# A minibinder on the helical face of a CBS domain-containing protein

The binder covered a largely nonpolar, helical surface of a CBS domain-containing protein, bordered by loops carrying lysine and arginine. Structures and effects on binding alike were computed, not measured.

Target: MTTARDIMTPDVTCVGEKETLSAAAHRMADLGVGSLPICGDDDRLKGMITDRDIVVKALAQDRDPGQITAGELGQGKPVTIGADDDVAEILRTMSDHKVRRLPVIDGHRLVGIVAVADVARALPDRPVGDLIDAISEA

Starting binder: SSSEIEEAAKEFLEQLLNVMIIMDEFDEDGKEYELLKRLKSGDPSDIEEYAREVLQIMEENNLNFPKIIEQVEFIIKALQ

Folding the sequences together gives this model.
Amino acid sequence: MTTARDIMTPDVTCVGEKETLSAAAHRMADLGVGSLPICGDDDRLKGMITDRDIVVKALAQDRDPGQITAGELGQGKPVTIGADDDVAEILRTMSDHKVRRLPVIDGHRLVGIVAVADVARALPDRPVGDLIDAISEA
Amino acid sequence: SSSEIEEAAKEFLEQLLNVMIIMDEFDEDGKEYELLKRLKSGDPSDIEEYAREVLQIMEENNLNFPKIIEQVEFIIKALQ
């Protein structure tokens, strides 16, 4: 059974709660991603910030992203996946909450990020072929 | 057995369609949602047809995943 721990990106880059939206945007651009986890001083996940949040909640409101912190725009309780949850649960969670990236939690710790591309790469290489081979060897 | 092959194919196609829906940013009017619904409730004898529709959707959406395409083609061949 393939789990979030098996397919995730483990070295997570966070934005601190007190970092500005401008700093978050620069980090998104540098990493080539559209969202980043927001982490507290205790290394615990506090939310997610997206490039859409910056456009809609700061720029569209004529607010200066250099004067707004990620913590101010953090989403309520973050949607997460457990490190030992399987691909089916990952896909269900992404679909239910309409997200393409999930922070991976082990206990209280953020241990990675799983994206839908990680799931695509983890799909079985021989979903039917292995069964046909097993039947043929009997 | 034929039914074991059909079930394995169904499971793979369901996971693939869910991935495709997520990649297409959850377009609820998209062909992927309709096809997933039909696959879940449909007659197992139609799985070959559903696999062909998956390939067509992948082509239309420019989803070039060669290993995945090869496996969908293998499913079609195994089921006729």
């Amino acid at each position: 059974m393939t789990t979030a721990r098996d397919i995730m990106t483990p070295d997570v880059t966070c934005v601190g709660e007190k970092e500005t939206l401008s700093a978050a945007a620069h980090r998104m651009a540098d990493l080539g991603v559209g969202s980043l986890p927001i982490c507290g001083d205790d290394d615990r996940l506090k939310g997610m910030i997206t490039d859409r949040d910056i456009v809609v909640k700061a720029l569209a409101q004529d607010r200066d992203p250099g004067q707004i912190t990620a913590g101010e725009l953090g989403q309520g309780k973050p949607v997460t996946i457990g490190a030992d949850d399987d691909v089916a649960e990952i896909l269900r969670t992404m679909s239910d909450h309409k997200v393409r990236r999930l922070p991976v939690i082990d206990g209280h710790r953020l241990v990675g990020i799983v994206a839908v591309a990680d799931v695509a790469r983890a799909l079985p290489d021989r979903p039917v072929g292995d069964l046909i081979d097993a039947i043929s060897e009997a | 057995s034929s039914s074991e092959i059909e079930e394995a194919a169904k499971e793979f196609l369901e996971q693939l369609l869910n991935v495709m829906i997520i990649m297409d940013e959850f377009d609820e009017d998209g062909k992927e949602y309709e096809l997933l619904k039909r696959l879940k409730s449909g007659d197992p004898s139609d799985i070959e047809e559903y696999a062909r529709e998956v390939l067509q959707i992948m082509e239309e959406n420019n989803l070039n995943f060669p290993k995945i395409i090869e496996q969908v083609e293998f499913i079609i061949k195994a089921l006729q």

The binder's helix 1 lay along target L91, V116 and L123, the following loop reached K98 and R100, and helix 4 met the stretch from D125 to I132. Residues numbered up to 80 below are the binder's, and higher numbers are the target's. Each design was built on the running best and compared with it.

## Helix 1 and the loop beyond it

Design 1, I22F+E25D+Q71E, was likely a large setback. I22 had rested against target L91, M94, R100 and V116, E25 had paired with R100, and Q71 had hydrogen-bonded to the D125 backbone. The variant could not be placed reliably, so crowding by the ring and the shorter reach of aspartate remained only possible causes.

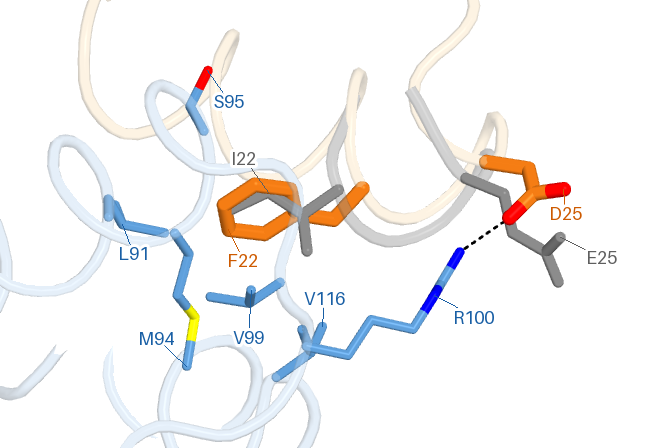
I22F and E25D near target L91, M94, R100 and V116, with old side chains gray, new ones orange and target residues blue. The close-ups each come from a single predicted structure, whose polar contacts are dashed; only those that persist from model to model count as bonds in the text.

When introduced in design 2, E4Q+A8S+I22M impaired predicted binding. Positions 4 and 8 still only grazed the target. M22 kept the isoleucine's partners and added S95, but the E25 salt bridge to R100 disappeared, perhaps disturbed by the longer side chain nearby.

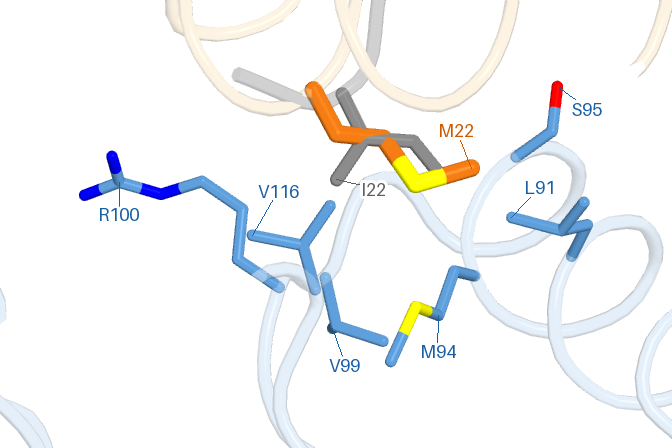
I22M beside target L91, M94, S95 and R100.

For design 3, S1W+A9V+I22Y, the computed call was far worse. No dependable pose emerged. S1 and A9 had been marginal to the interface, making the bulky tyrosine in I22's mostly nonpolar site a plausible suspect.

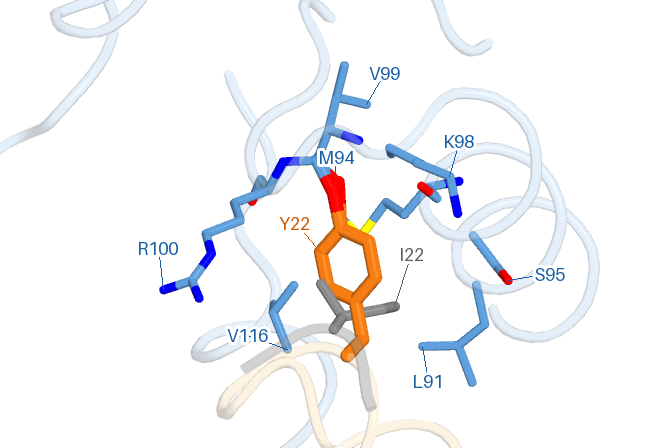
I22Y among target L91, M94, R100 and V116.

Predicted affinity following F12Y+V19W+M23V, design 4, decreased sharply, and the pose became uncertain. F12 had touched target P124 and P127, and M23 had touched V116. V19 had nestled among L91, V116, V119 and A120, where tryptophan may not fit.

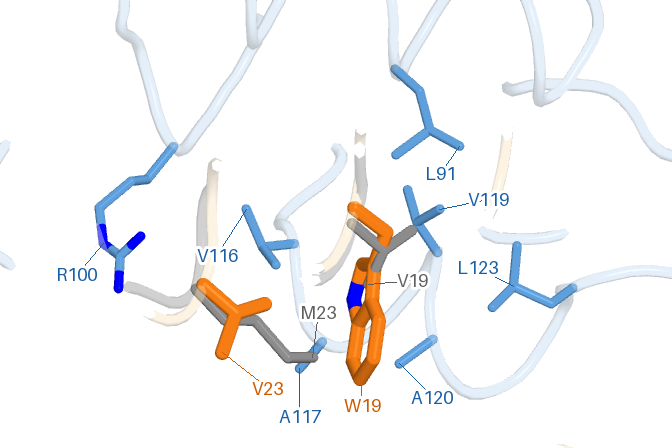
V19W and M23V facing target L91, V116, V119 and A120.

Design 5, I22A+D24S+F26E, was likely a major setback, with no trustworthy complex. D24 had lacked a steady partner. Alanine offered much less nonpolar surface than I22, and glutamate put a charge where F26 had covered target M94, S95, K98 and V99.

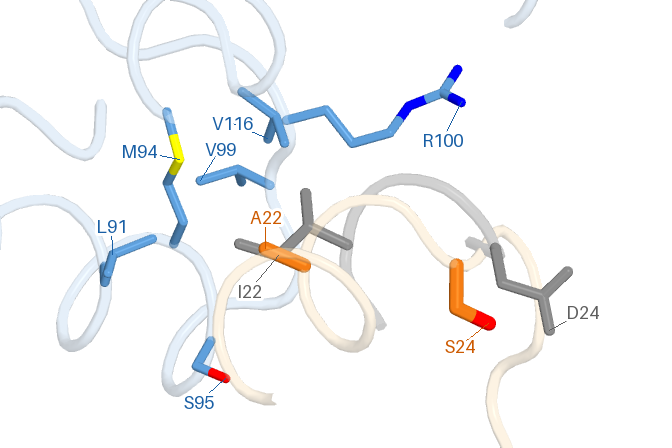
I22A and D24S, with target L91, M94, R100 and V116.

In design 6, A8E+Q15L+N18M improved predicted binding. A8 had only brushed the target, whereas E8 formed a salt bridge with R126 and lay against L131. L15 kept the glutamine's contact with L123 and added A88 and L91, and M18 settled onto L91, which asparagine had hardly reached. Replacing polar amides with hydrocarbon-rich side chains plausibly suited this greasy patch, though no substitution was isolated. All three were carried forward.

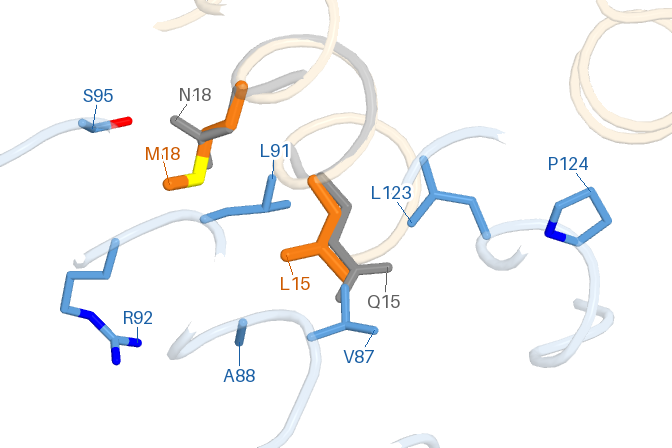
Q15L and N18M beside target A88, L91 and L123.

For design 7, E4R+A9P+F26K, the predicted call was much worse, and the binder had no clear placement. Proline could have disrupted helix 1, while lysine replaced the ring that had lain on target M94, K98 and V99 with a positive charge beside K98.

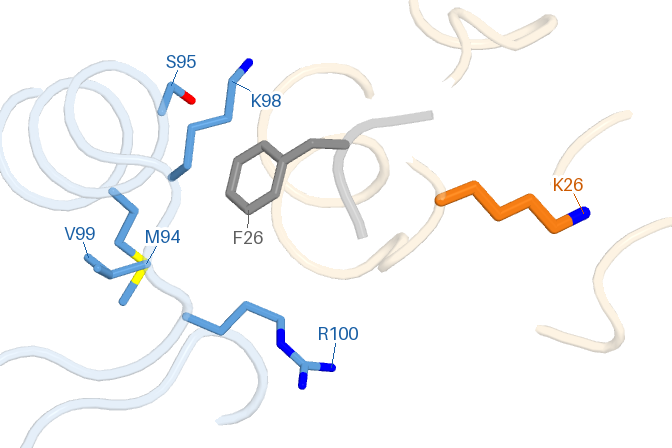
F26K, laid onto the earlier design's pose, near target M94, K98 and V99.

Modelled affinity after E8K+E28F+F65Y, design 8, fell steeply, leaving no reliable pose. F65 had only skimmed target A120, but E8 and E28 had paired with R126 and K98. Both acids were gone, and K8 might have repelled R126.

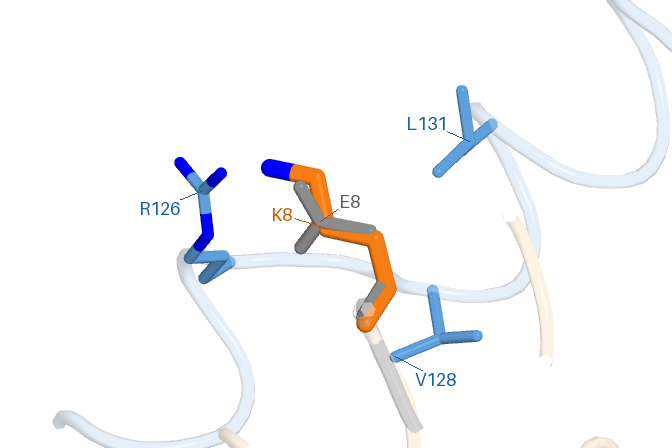
E8K, laid onto the earlier design's pose, near target R126, V128 and L131.

## The centre of the interface and its rim

Design 9, V19S+I68T+A78I, was likely a setback. V19 had touched target L91, V116, V119, A120 and L123, but the small, polar serine retained only L91, and F26 slipped off M94 and K98. T68 gained a hydrogen bond to the A120 backbone, apparently too little to compensate. I78 found no steady partner.

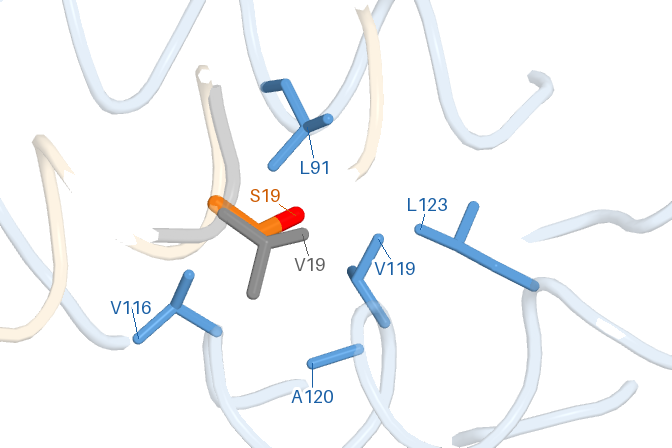
V19S facing target L91, V116, V119, A120 and L123.

When introduced in design 10, F12W+M23Y+E28L severely impaired predicted binding. The complex was too uncertain to read. Larger aromatics may have crowded the sites of F12 on target L123 and M23 on V116, and leucine could not replace the E28 salt bridge to K98.

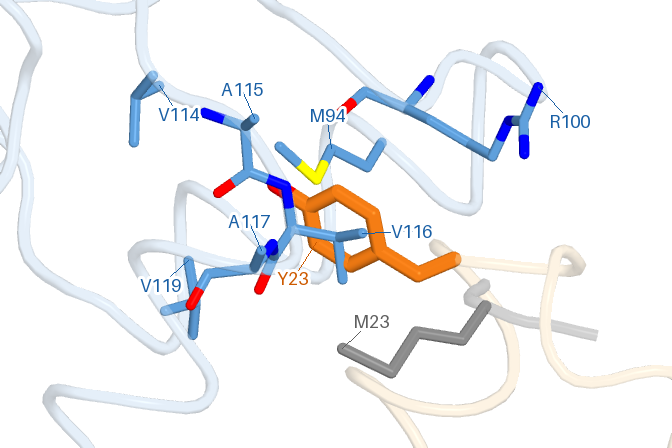
M23Y, laid onto the earlier design's pose, near target R100, V116 and A117.

For design 11, F12M+E28Q+Q71S, the computed call was far worse. M12 touched target P127 in place of L123, and neutral Q28 lost K98. The short S71 gave up the glutamine's hydrogen bond to the R126 backbone and only grazed V128. E8 also came near the like-charged D130, so the damage was probably spread out.

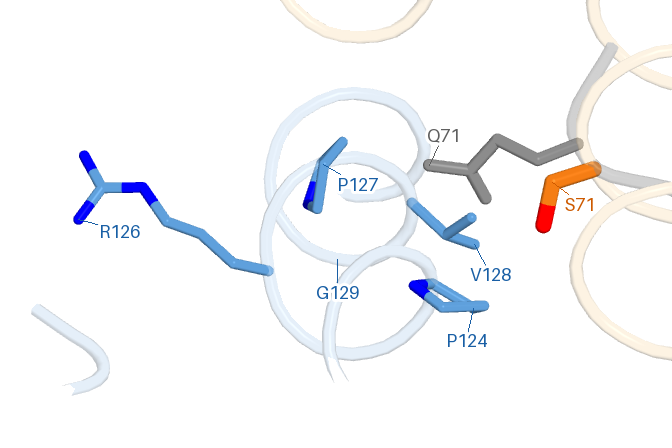
Q71S beside target P124, R126 and V128.

Predicted affinity with E4K+F65N+K67V, design 12, decreased. V67 touched target P124 as lysine had, while positions 4 and 65 lost their light contacts with L131 and A120. These small changes did not clearly explain the result.

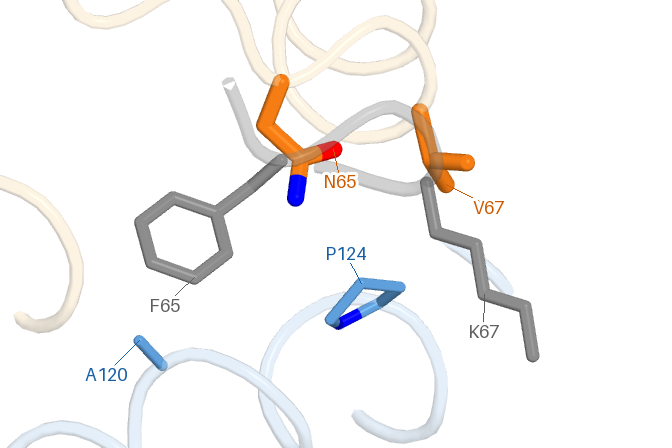
K67V and F65N near target A120 and P124.

Design 13, E11L+F12V+L15A, was likely a large setback, and its pose was unresolved. E11 had been at the fringe of target R126. Shrinking both F12 and L15 presumably left L123 poorly covered, along with L15's other partners, A88 and L91.

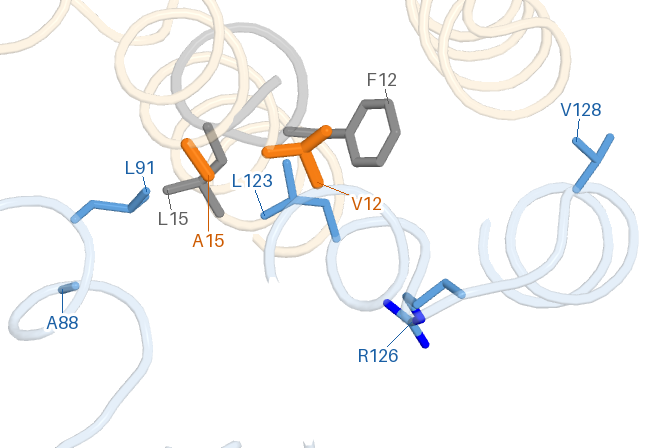
L15A and F12V facing target A88, L91 and L123.

In design 14, L15I+E25Q+F65M greatly impaired modelled binding. I15, branched closer to the backbone, kept target L91 and L123 but missed A88. Uncharged Q25 lost the salt bridge and scarcely met R100, while position 65 stayed marginal. Both shape and charge may have mattered.

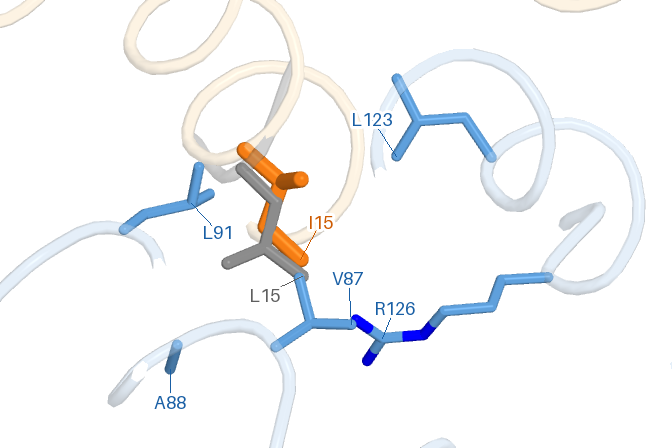
L15I beside target A88, L91 and L123.

For design 15, E8R+E11R+F26I, the predicted call was far worse, with no credible placement. Arginines replaced the acids near target R126, inviting repulsion. Isoleucine was nonpolar but lacked the flat ring that F26 had laid over M94, K98 and V99.

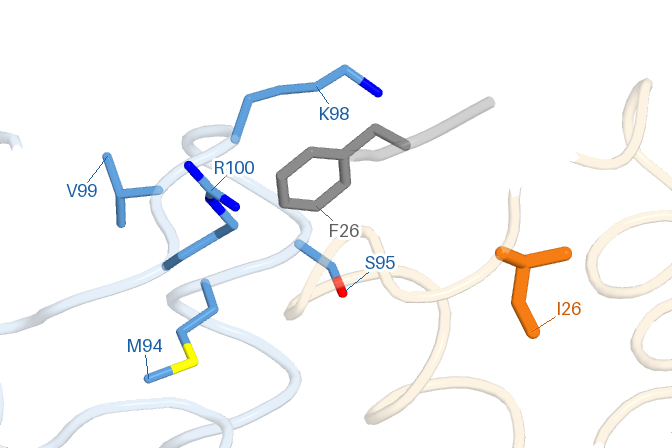
F26I, laid onto the earlier design's pose, near target M94, K98 and V99.

## Helix 4 and the face of helix 1

Computed affinity following I5L+F74R+A78V, design 16, increased. L5 touched target I135 as isoleucine had. R74 kept the phenylalanine's contact with I132 and added a salt bridge to D133, and V78 reached I132, which alanine had not. E4 also settled against L131, and E8 against V128. Arginine's long stem and charged tip seemed suited to a nonpolar residue beside an acid, although the gain belonged to the set. All three were carried forward.

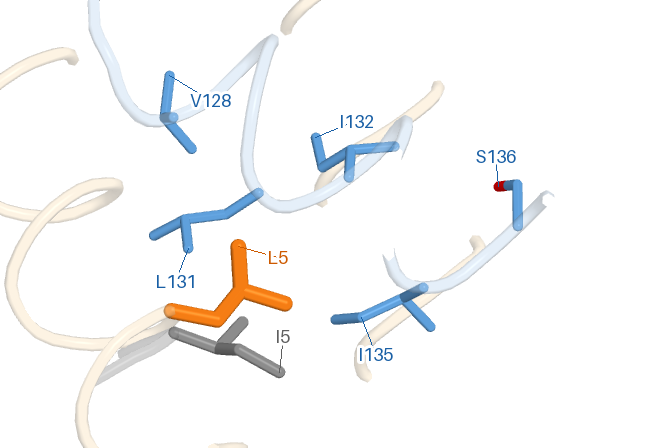
I5L near target L131, I132 and I135.

Design 17, E28D+I68M+V78A, was likely a setback. M68 kept target A120, L123 and P124, and A78 still touched I132. The clearest change was that the shorter D28 lost the salt bridge to K98, suggesting that reach mattered as well as charge.

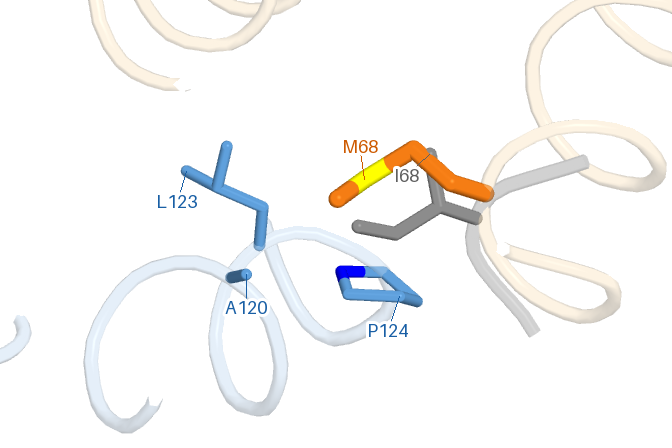
I68M against target A120, L123 and P124.

When introduced in design 18, F12L+L15N+I22L strongly impaired predicted binding, and no pose could be trusted. F12 had spanned target L123, R126 and V128, and L15 had spanned A88, L91, L123 and R126. A smaller residue at 12 and a polar one at 15 probably weakened that cover, while leucine changed the shape presented to M94 and V116.

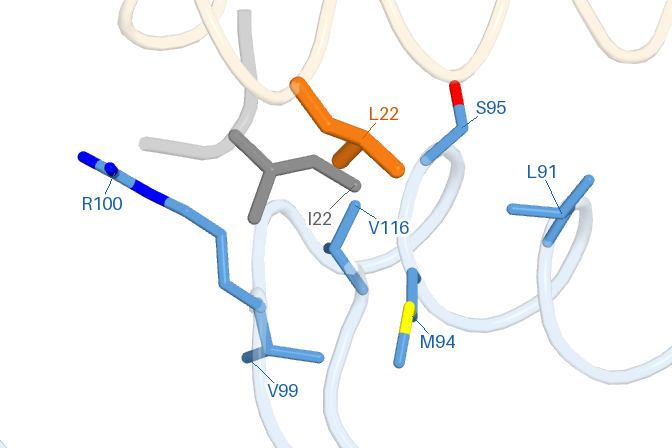
I22L among target L91, M94, R100 and V116.

## The whole interface

Design 16 was the best overall, carrying I5L+A8E+Q15L+N18M+F74R+A78V. It was predicted to bind far better than the starting binder, with a confidently modelled interface. In that model, E11 made the salt bridge to target R126, and E8 lay against V128 and L131.

Final binder: SSSELEEEAKEFLELLLMVMIIMDEFDEDGKEYELLKRLKSGDPSDIEEYAREVLQIMEENNLNFPKIIEQVERIIKVLQ

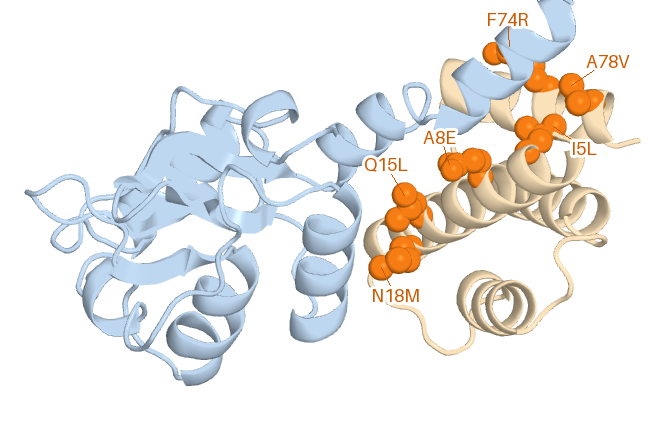
The final complex, with the target pale blue, the binder pale orange and side chains that differ from the start as orange spheres.

The predictions favored a close-fitting nonpolar strip on the binder's helix 1: F12 and L15 over target L123, L15 and M18 on L91, compact V19 among V116, V119 and A120, and I22 against M94. The aromatic F26 extended it to V99. On helix 4, I68 covered A120 and P124, Q71 hydrogen-bonded to the target backbone, and V78 met I132.

Around that strip, the predictions favored complementary charges with enough reach: glutamates at binder positions 8 and 11 near target R126, at 25 for R100 and at 28 for K98, and arginine at 74 for D133.

They disfavored bulky aromatics at binder positions 19, 22 and 23, small or polar residues within the strip, loss of the phenylalanine at 12 or 26, positive charge facing R126, and shortened or neutralized acids in the loop. Because substitutions always came in groups, each positional preference remained an inference.